User: The target is the DUF1905 domain-containing protein from Parcubacteria group, and the binder is a minibinder of 65 residues.
Target sequence: MKHFKVTGTIKVFQMEAAWFYIDVPLIKVPKTERRGWGSVPIMATVGKTTWRTSIFPMKKDYYFIPLKKSVRKKEDMFEGDIITISYSVAQ
Starting binder sequence: DESFVEELRKKFSKMSKKYLSKKAAKEFEKEFNEFANFYKQGKIDDDEAEQAAMYLFIKLYLESQ

Predicted complex (target, then binder):
């Protein structure tokens, strides 16, 4: 099982609701079969919290991991924080 | 269940009319059906379906700017 790690700043996309995420550089994106919509399912850990999510492609060389509210609340994470997420391909 | 997917569809249909071009909104509906089908087959859960919907919406919104 390959293990990956990314460190980055929590960003927000604001429209109807705030969407929190962290960028993932291309080299840190697992090379595996993707969902039909392009995402890579992962099991991710930040601090003491592990949750199922995905790495999503936005543009060429731009990928991100969304940070759902329950995880942010449990780990006291806010926009601008620098965090490290470790992950492996889920299935 | 079917009601979760239909509530999700209604939410993003409203957002699509408000924020997306007619072309992008049509593409959103096409791609929404793909992950909704995965959800109905039990291959993804509520959280992954919602994340896929929002991801797709944001992607099409940014591509249309």
């Amino acid at each position: 099982m390959k293990h990956f790690k990314v460190t980055g700043t929590i960003k927000v996309f604001q429209m109807e609701a705030a969407w929190f995420y962290i960028d993932v550089p291309l080299i840190k994106v697992p090379k595996t079969e993707r969902r039909g919509w392009g995402s890579v399912p992962i099991m991710a850990t930040v601090g003491k919290t592990t949750w199922r999510t995905s790495i999503f492609p936005m543009k060429k060389d731009y990928y991100f991991i969304p940070l759902k509210k329950s995880v942010r609340k449990k780990e006291d994470m806010f926009e601008g924080d620098i965090i490290t997420i470790s992950y492996s391909v889920a299935q | 269940d079917e009601s979760f997917v239909e509530e999700l569809r209604k939410k993003f249909s409203k957002m699509s009319k408000k924020y997306l071009s007619k072309k992008a909104a049509k593409e959103f509906e096409k791609e929404f059906n793909e992950f909704a089908n995965f959800y109905k087959q039990g291959k993804i859960d509520d959280d992954e379906a919602e994340q896929a919907a929002m991801y797709l919406f944001i992607k099409l919104y940014l591509e249309s700017q």
All structures and outcomes here are computed: the binding labels express how good an interface is predicted to be, and no experiment stands behind them.

User: Take lysine in place of Asp47 first. Asp47 sits in the binder's helix 3 and forms a salt bridge with the target's Lys68. What does the change do?

Model: Computed binding goes down sharply, so the parent sequence keeps Asp47. The model finds no placement of this variant that can be trusted, which leaves no new contacts to read. The likely reason is charge: lysine would set a positive group where the target already has one, turning an attraction into a repulsion.

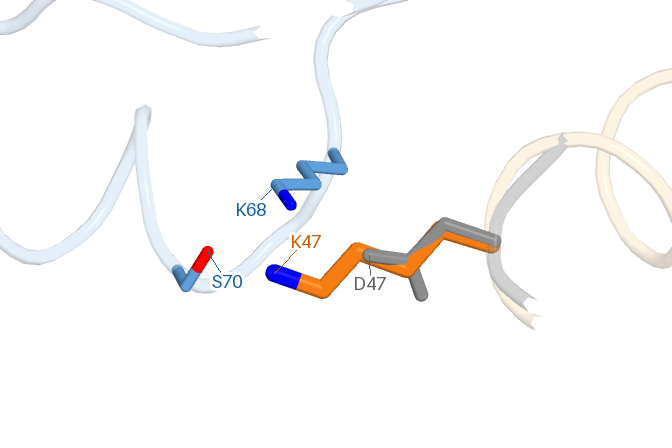
Lysine in place of Asp47, near the target's Lys68 and Ser70; the old side chain is gray, the new one orange and the target's residues blue. Throughout, dashed lines are the polar contacts of just the one model drawn; the description keeps to bonds found in a majority of the models.

User: What about glutamine in place of Ala24? That residue is in helix 2 and has no steady contact with the target.

Model: Predicted binding is unchanged, and Ala24 stays in the parent sequence. Glutamine makes no steady contact with the target either. The simplest inference is that this position lies too far from the interface for a larger, polar side chain to matter.

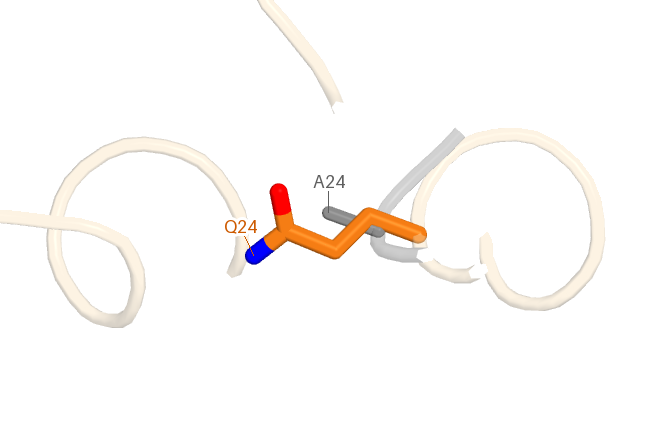
Glutamine in place of Ala24, with no target residue close enough to be drawn.

User: Now three changes together in helix 3: arginine in place of Glu48, lysine in place of Glu50 and serine in place of Tyr55. Glu48 forms salt bridges with the target's Arg35 and Arg52. Glu50 has no steady contact. Tyr55 packs against Phe56, Pro57 and Phe64 of the target, and its side chain hydrogen-bonds to the backbone of Pro57.

Model: This variant underperforms the parent sequence in silico, and none of its changes is kept. Arg48 now sits close to the target's Arg52, like charge beside like charge. Lys50 still touches nothing steadily, and Ser55 keeps only Phe56. Nearby, the binder's Ile58 gains the target's Met58 while Leu62 loses Phe13. A lost charge pairing and a much smaller side chain at 55 could both contribute, but the trio can't separate them.

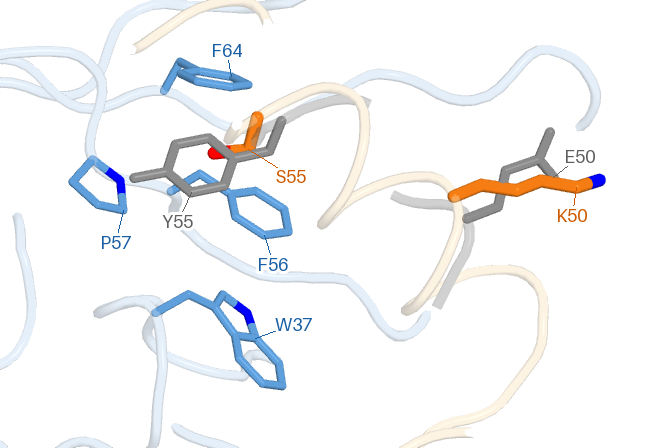
Serine in place of Tyr55 and lysine in place of Glu50, with the target's Trp37, Phe56, Pro57 and Phe64.

User: Consider position 55 alone, then, with histidine in place of Tyr55. The tyrosine has the same three packing partners and the same hydrogen bond as before.

Model: Predicted binding is unchanged, so the parent sequence retains Tyr55. His55 keeps every one of those contacts, including the hydrogen bond to the backbone of Pro57. Again Ile58 gains the target's Met58 and Leu62 loses Phe13. Histidine is also aromatic and able to hydrogen-bond, which probably explains why it can stand in for tyrosine.

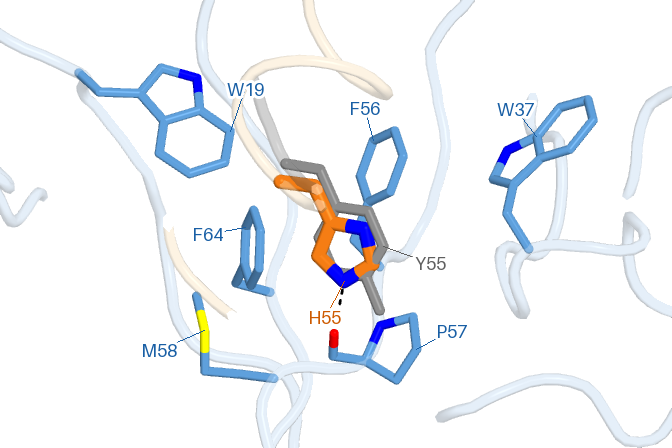
Histidine in place of Tyr55, with the target's Trp19, Trp37, Phe56, Pro57, Met58 and Phe64.

User: Next, another set of three: glutamine in place of Met15, leucine in place of Ala52 and glutamate in place of Ile58. The binder's Met15, in helix 1, only grazes the target's Glu16. Ala52, in helix 3, rests against Trp37, and Ile58, further along that helix, packs against Phe13 and Trp19.

Model: The variant is predicted to weaken binding by a wide margin, and the parent sequence stands. No dependable pose comes out, so the new contacts are unknown. Glutamate at 58 would put a charge against two aromatic rings, a plausible source of trouble. Still, the three changes arrive together, and the blame can't be assigned.

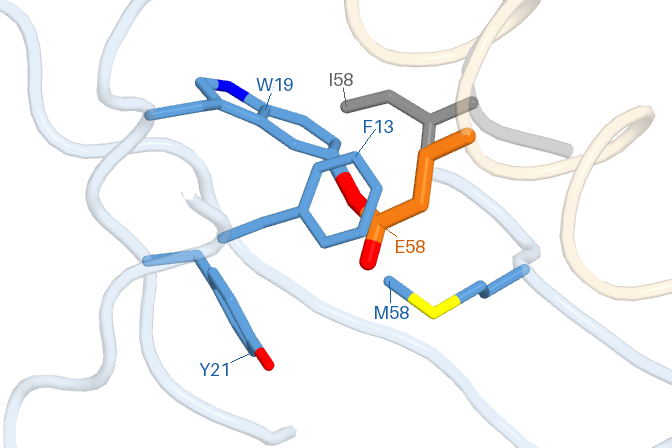
Glutamate in place of Ile58, with the target's Phe13, Trp19, Tyr21 and Met58.

User: How about tyrosine in place of Phe35, tryptophan in place of Tyr61 and glutamate in place of Leu62? Phe35, in helix 2, packs against the target's Trp37. In helix 3, Tyr61 covers Phe13 and Met15, and Leu62 covers Phe13 and Met58.

Model: Computed binding goes down, and the parent sequence is not altered. Tyr35 still meets Trp37, and Trp61 still meets Phe13 and Met15. Glu62 holds on to Met58 but loses Phe13. That loss hints that a charged side chain suits this greasy patch poorly, though no single change is isolated here.

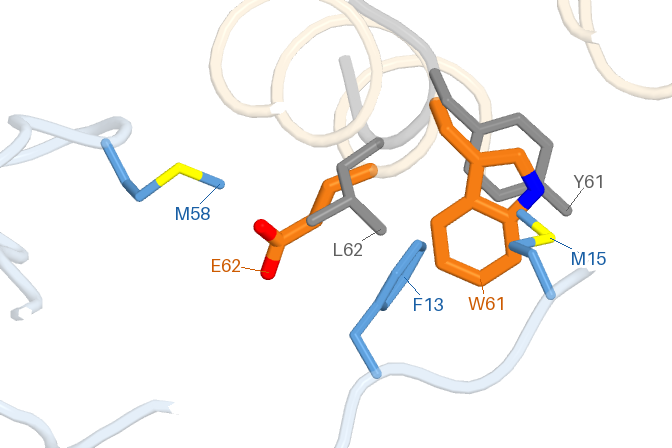
Tryptophan in place of Tyr61 and glutamate in place of Leu62, with the target's Phe13, Met15 and Met58.

User: Back to position 55, this time with aspartate in place of Tyr55, the residue that packs against Phe56, Pro57 and Phe64 and hydrogen-bonds to the backbone of Pro57.

Model: Predicted binding is greatly reduced, so Tyr55 remains. The variant has no pose firm enough to show what Asp55 touches. Aspartate is small and negatively charged, and it brings no ring to lay against the target's hydrophobic residues, which may be why it fails where histidine copes.

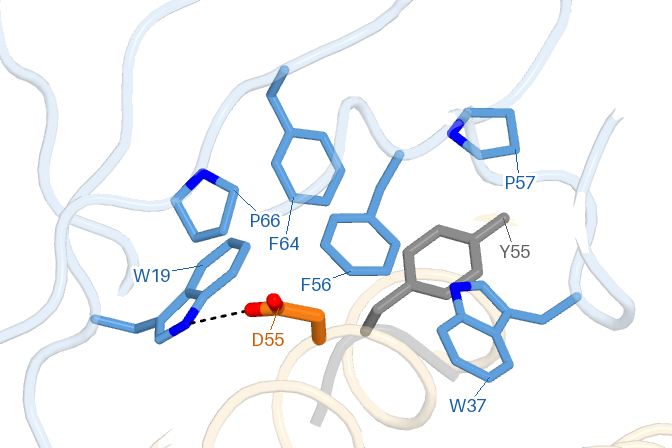
Aspartate in place of Tyr55, with the target's Trp19, Trp37, Phe56, Pro57, Phe64 and Pro66.

User: Then arginine in place of Lys18, tyrosine in place of Phe38 and alanine in place of Asp47. Lys18, in helix 1, forms a salt bridge with the target's Glu16. Phe38, in helix 2, packs against Trp37, and Asp47 pairs with Lys68.

Model: In silico, this one underperforms the parent sequence, which carries on unmodified. Its modelled placement is too uncertain for contacts to be read. Arginine keeps the positive charge at 18, whereas alanine removes the negative charge at 47, so losing the pairing with Lys68 is one candidate cause. The combination does not prove it.

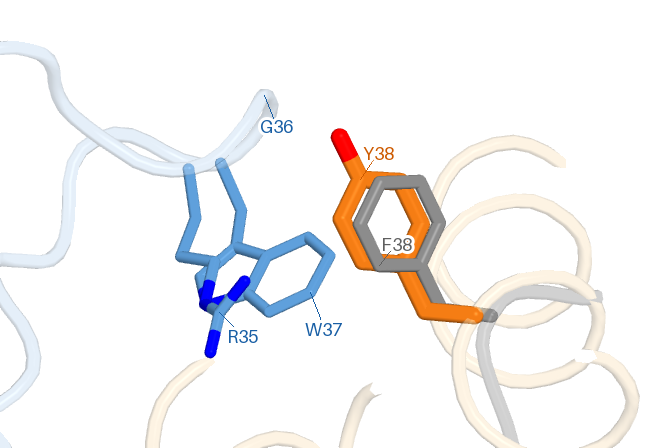
Tyrosine in place of Phe38, with the target's Arg35, Gly36 and Trp37.

User: What if leucine goes in at three places: in place of Phe38, Tyr55 and Ile58? Phe38 packs against Trp37, Tyr55 has its three packing partners and its hydrogen bond, and Ile58 packs against Phe13 and Trp19.

Model: Computed binding goes down a long way, and none of the leucines is adopted. The model offers no reliable arrangement for them. Leucine is hydrophobic but has neither an aromatic ring nor a hydrogen-bonding group, so the loss of tyrosine's chemistry at 55 may weigh here. The other two leucines could matter as well.

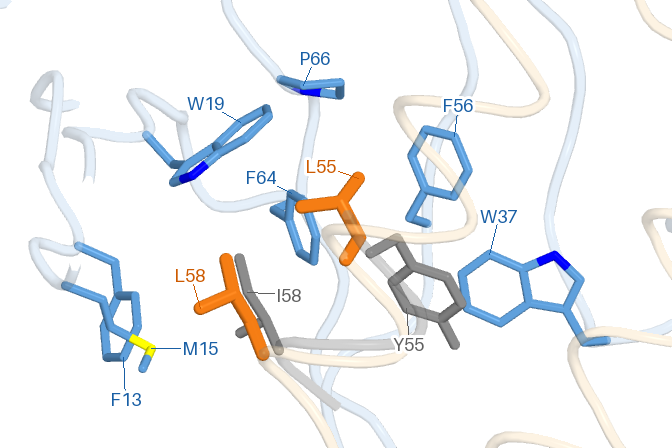
Leucine in place of Tyr55 and Ile58, with the target's Phe13, Met15, Trp19, Trp37, Phe56, Phe64 and Pro66.

User: Look at lysine in place of Glu48 by itself. Glu48 forms salt bridges with the target's Arg35 and Arg52.

Model: The change is predicted to weaken binding severely, and the parent sequence keeps Glu48. No trustworthy pose emerges. The inference is direct: the target offers two positive charges here, and lysine would add a third in place of the negative one that balances them.

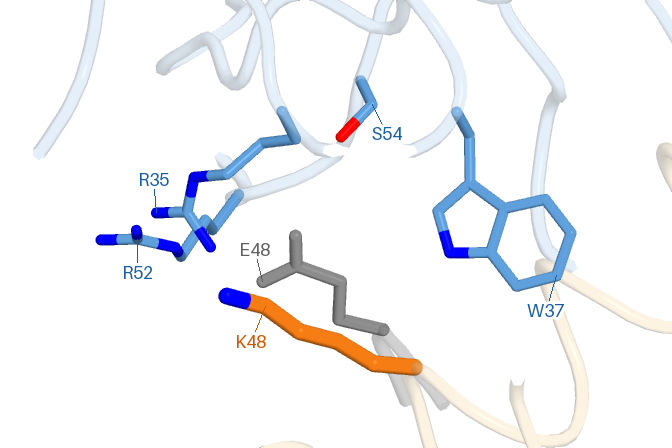
Lysine in place of Glu48, with the target's Arg35, Trp37, Arg52 and Ser54.

User: Now alanine in place of Phe38, glutamine in place of Met54 and histidine in place of Tyr55. Phe38 packs against Trp37, the binder's Met54, in helix 3, packs against Trp19, and Tyr55 has the contacts already described.

Model: Predicted binding is unchanged, and the parent sequence stays as it is. Ala38 still touches Trp37, Gln54 still packs against Trp19, and His55 keeps all of the tyrosine's contacts. With the same partners retained throughout, a level result is unsurprising, although opposing small effects could be hidden in the set.

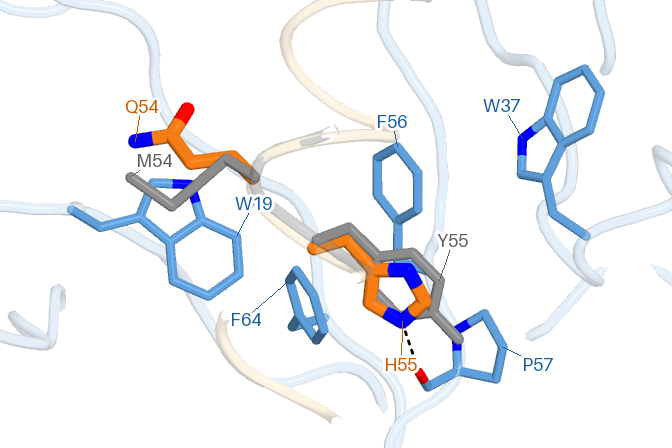
Histidine in place of Tyr55 and glutamine in place of Met54, with the target's Trp19, Trp37, Phe56, Pro57 and Phe64.

User: And alanine in place of Glu48, which removes the partner of Arg35 and Arg52 without adding a positive charge?

Model: Computed binding drops steeply, so Glu48 is retained. Once more the model can't place the variant with confidence. Since alanine carries no charge, repulsion isn't needed to explain the fall; losing the negative charge that faces two arginines seems to be enough.

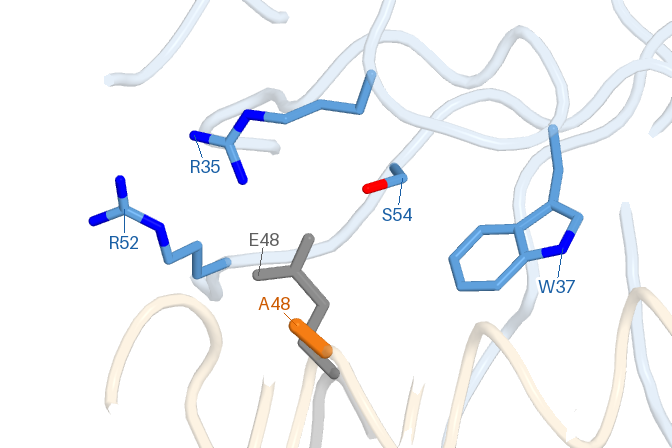
Alanine in place of Glu48, with the target's Arg35, Trp37, Arg52 and Ser54.

User: Would glutamine in place of Glu48 behave differently? It is close to glutamate in size and still polar, but it is uncharged.

Model: It too reduces predicted binding, though less drastically than alanine or lysine, and the parent sequence holds on to Glu48. The pose is again unreliable. Similar size and polarity apparently don't make up for the missing charge.

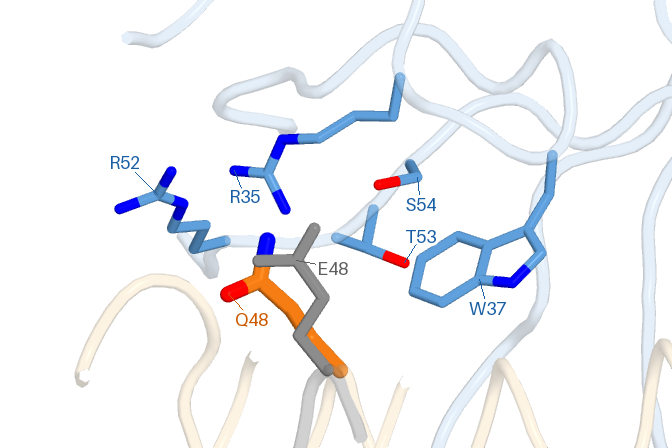
Glutamine in place of Glu48, with the target's Arg35, Trp37, Arg52, Thr53 and Ser54.

User: Turn to helix 2, with valine in place of Phe35, the residue that packs against the target's Trp37.

Model: This variant outperforms the parent sequence in silico by a large margin and becomes the new parent, so Val35 is carried forward. Val35 still packs against Trp37, the same partner as before. The contacts therefore don't explain the gain. A smaller side chain may simply fit better there, but that is a guess.

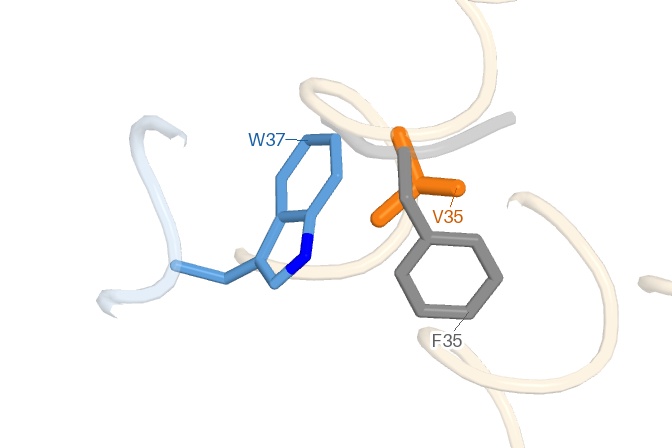
Valine in place of Phe35, with the target's Trp37.

User: With Val35 in the parent sequence, try arginine in place of Tyr19. Tyr19, in helix 1, packs against the target's Met15 and Glu16 and hydrogen-bonds to Glu16.

Model: Predicted binding is unchanged, and Tyr19 stays. Arg19 forms a salt bridge with Glu16 but no longer packs against Met15. A favorable charge pairing probably offsets the lost packing, leaving no net advantage.

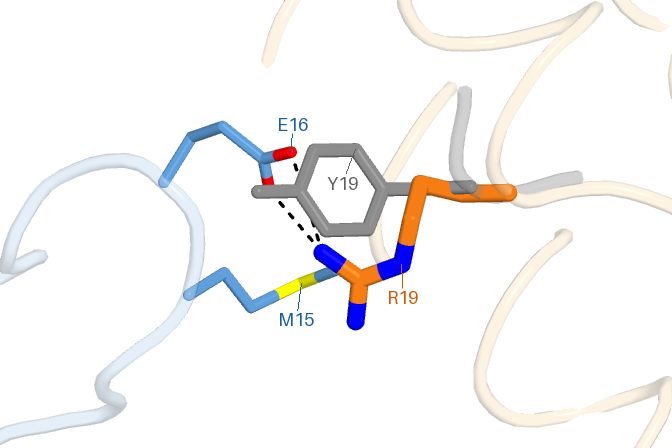
Arginine in place of Tyr19, with the target's Met15 and Glu16.

User: Another three: leucine in place of Glu34, glutamate in place of Gln51 and glutamine in place of Met54. Glu34, in helix 2, packs against the target's Gly36 and Trp37. Gln51, in helix 3, hydrogen-bonds to Thr53 and packs against Thr53 and Phe56, while Met54 packs against Trp19.

Model: Predicted binding is improved, and all three changes pass into the new parent sequence. Leu34 only skims Gly36 and Trp37. Glu51 keeps the hydrogen bond and packing of its predecessor and adds Pro66, and Gln54 still packs against Trp19. The added contact is modest and doesn't clearly account for the gain, nor can the credit be divided among the three.

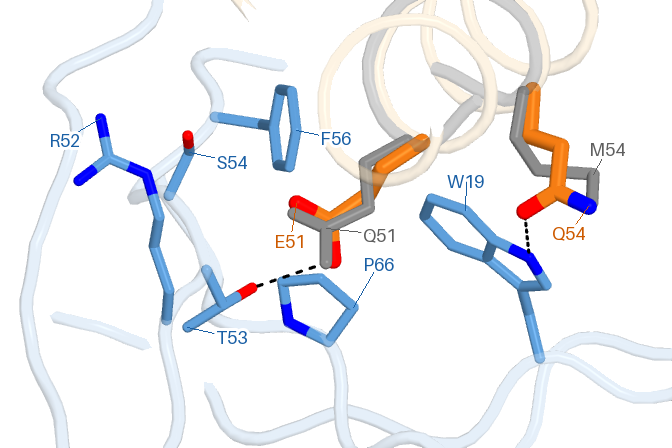
Glutamate in place of Gln51 and glutamine in place of Met54, with the target's Trp19, Arg52, Thr53, Ser54, Phe56 and Pro66.

User: On that parent sequence, consider methionine in place of Ile58, which packs against the target's Phe13 and Trp19.

Model: Predicted binding is unchanged, and Ile58 is kept. The new Met58 of the binder reaches Phe13, Trp19, the target's own Met58 and Phe64, and Tyr55 now also packs against Trp19. These extra contacts bring no predicted gain. Both side chains are hydrophobic, which may be what the site mainly asks for.

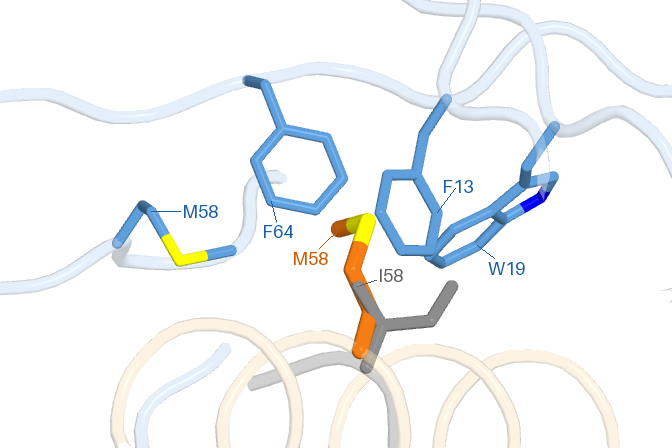
Methionine in place of Ile58, with the target's Phe13, Trp19, Met58 and Phe64.

User: Which sequence is the overall best, and how does it differ from the starting one?

Model: It is the parent sequence that carries Leu34, Val35, Glu51 and Gln54, with everything else as at the start. Its computed binding is far better than the starting design's, and its interface is confidently predicted.
Final binder sequence: DESFVEELRKKFSKMSKKYLSKKAAKEFEKEFNLVANFYKQGKIDDDEAEEAAQYLFIKLYLESQ

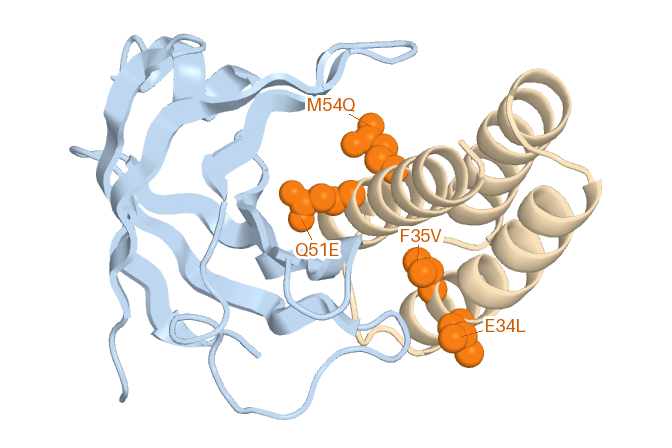
The whole final complex, with the target in pale blue, the binder in pale orange and the side chains that differ from the start as orange spheres.

User: So what does this target want from a binder?

Model: The predictions favor a helix 3 that combines one well-placed negative charge with a hydrophobic, partly aromatic face. Position 48 gives the clearest lesson. It needs glutamate opposite the target's Arg35 and Arg52, since lysine, alanine and glutamine each lower predicted binding on their own.

Position 55 favors an aromatic side chain that can also hydrogen-bond to the backbone of Pro57. Tyrosine and histidine serve equally well, while aspartate is strongly disfavored; serine and leucine appear only in losing combinations. Position 58 calls for a hydrophobic residue against Phe13 and Trp19. Isoleucine and methionine are level, and glutamate is suspect but never tested alone. The same caution applies to glutamate at 62, beside Phe13 and Met58.

Around Trp37, valine at 35 is strongly favored over phenylalanine, so more bulk is not automatically better. Position 38 looks tolerant, as alanine there sits in a combination that holds level. At 19, tyrosine and arginine are equivalent ways to meet Glu16. Leucine at 34, glutamate at 51 and glutamine at 54 are favored as a group, with their separate shares unknown.

Lysine at 47 is best avoided, given the target's Lys68 nearby, although the final model no longer lists a contact between Asp47 and that lysine. Above all, the predictions favor matching charge to the arginines and keeping charge away from the hydrophobic patch.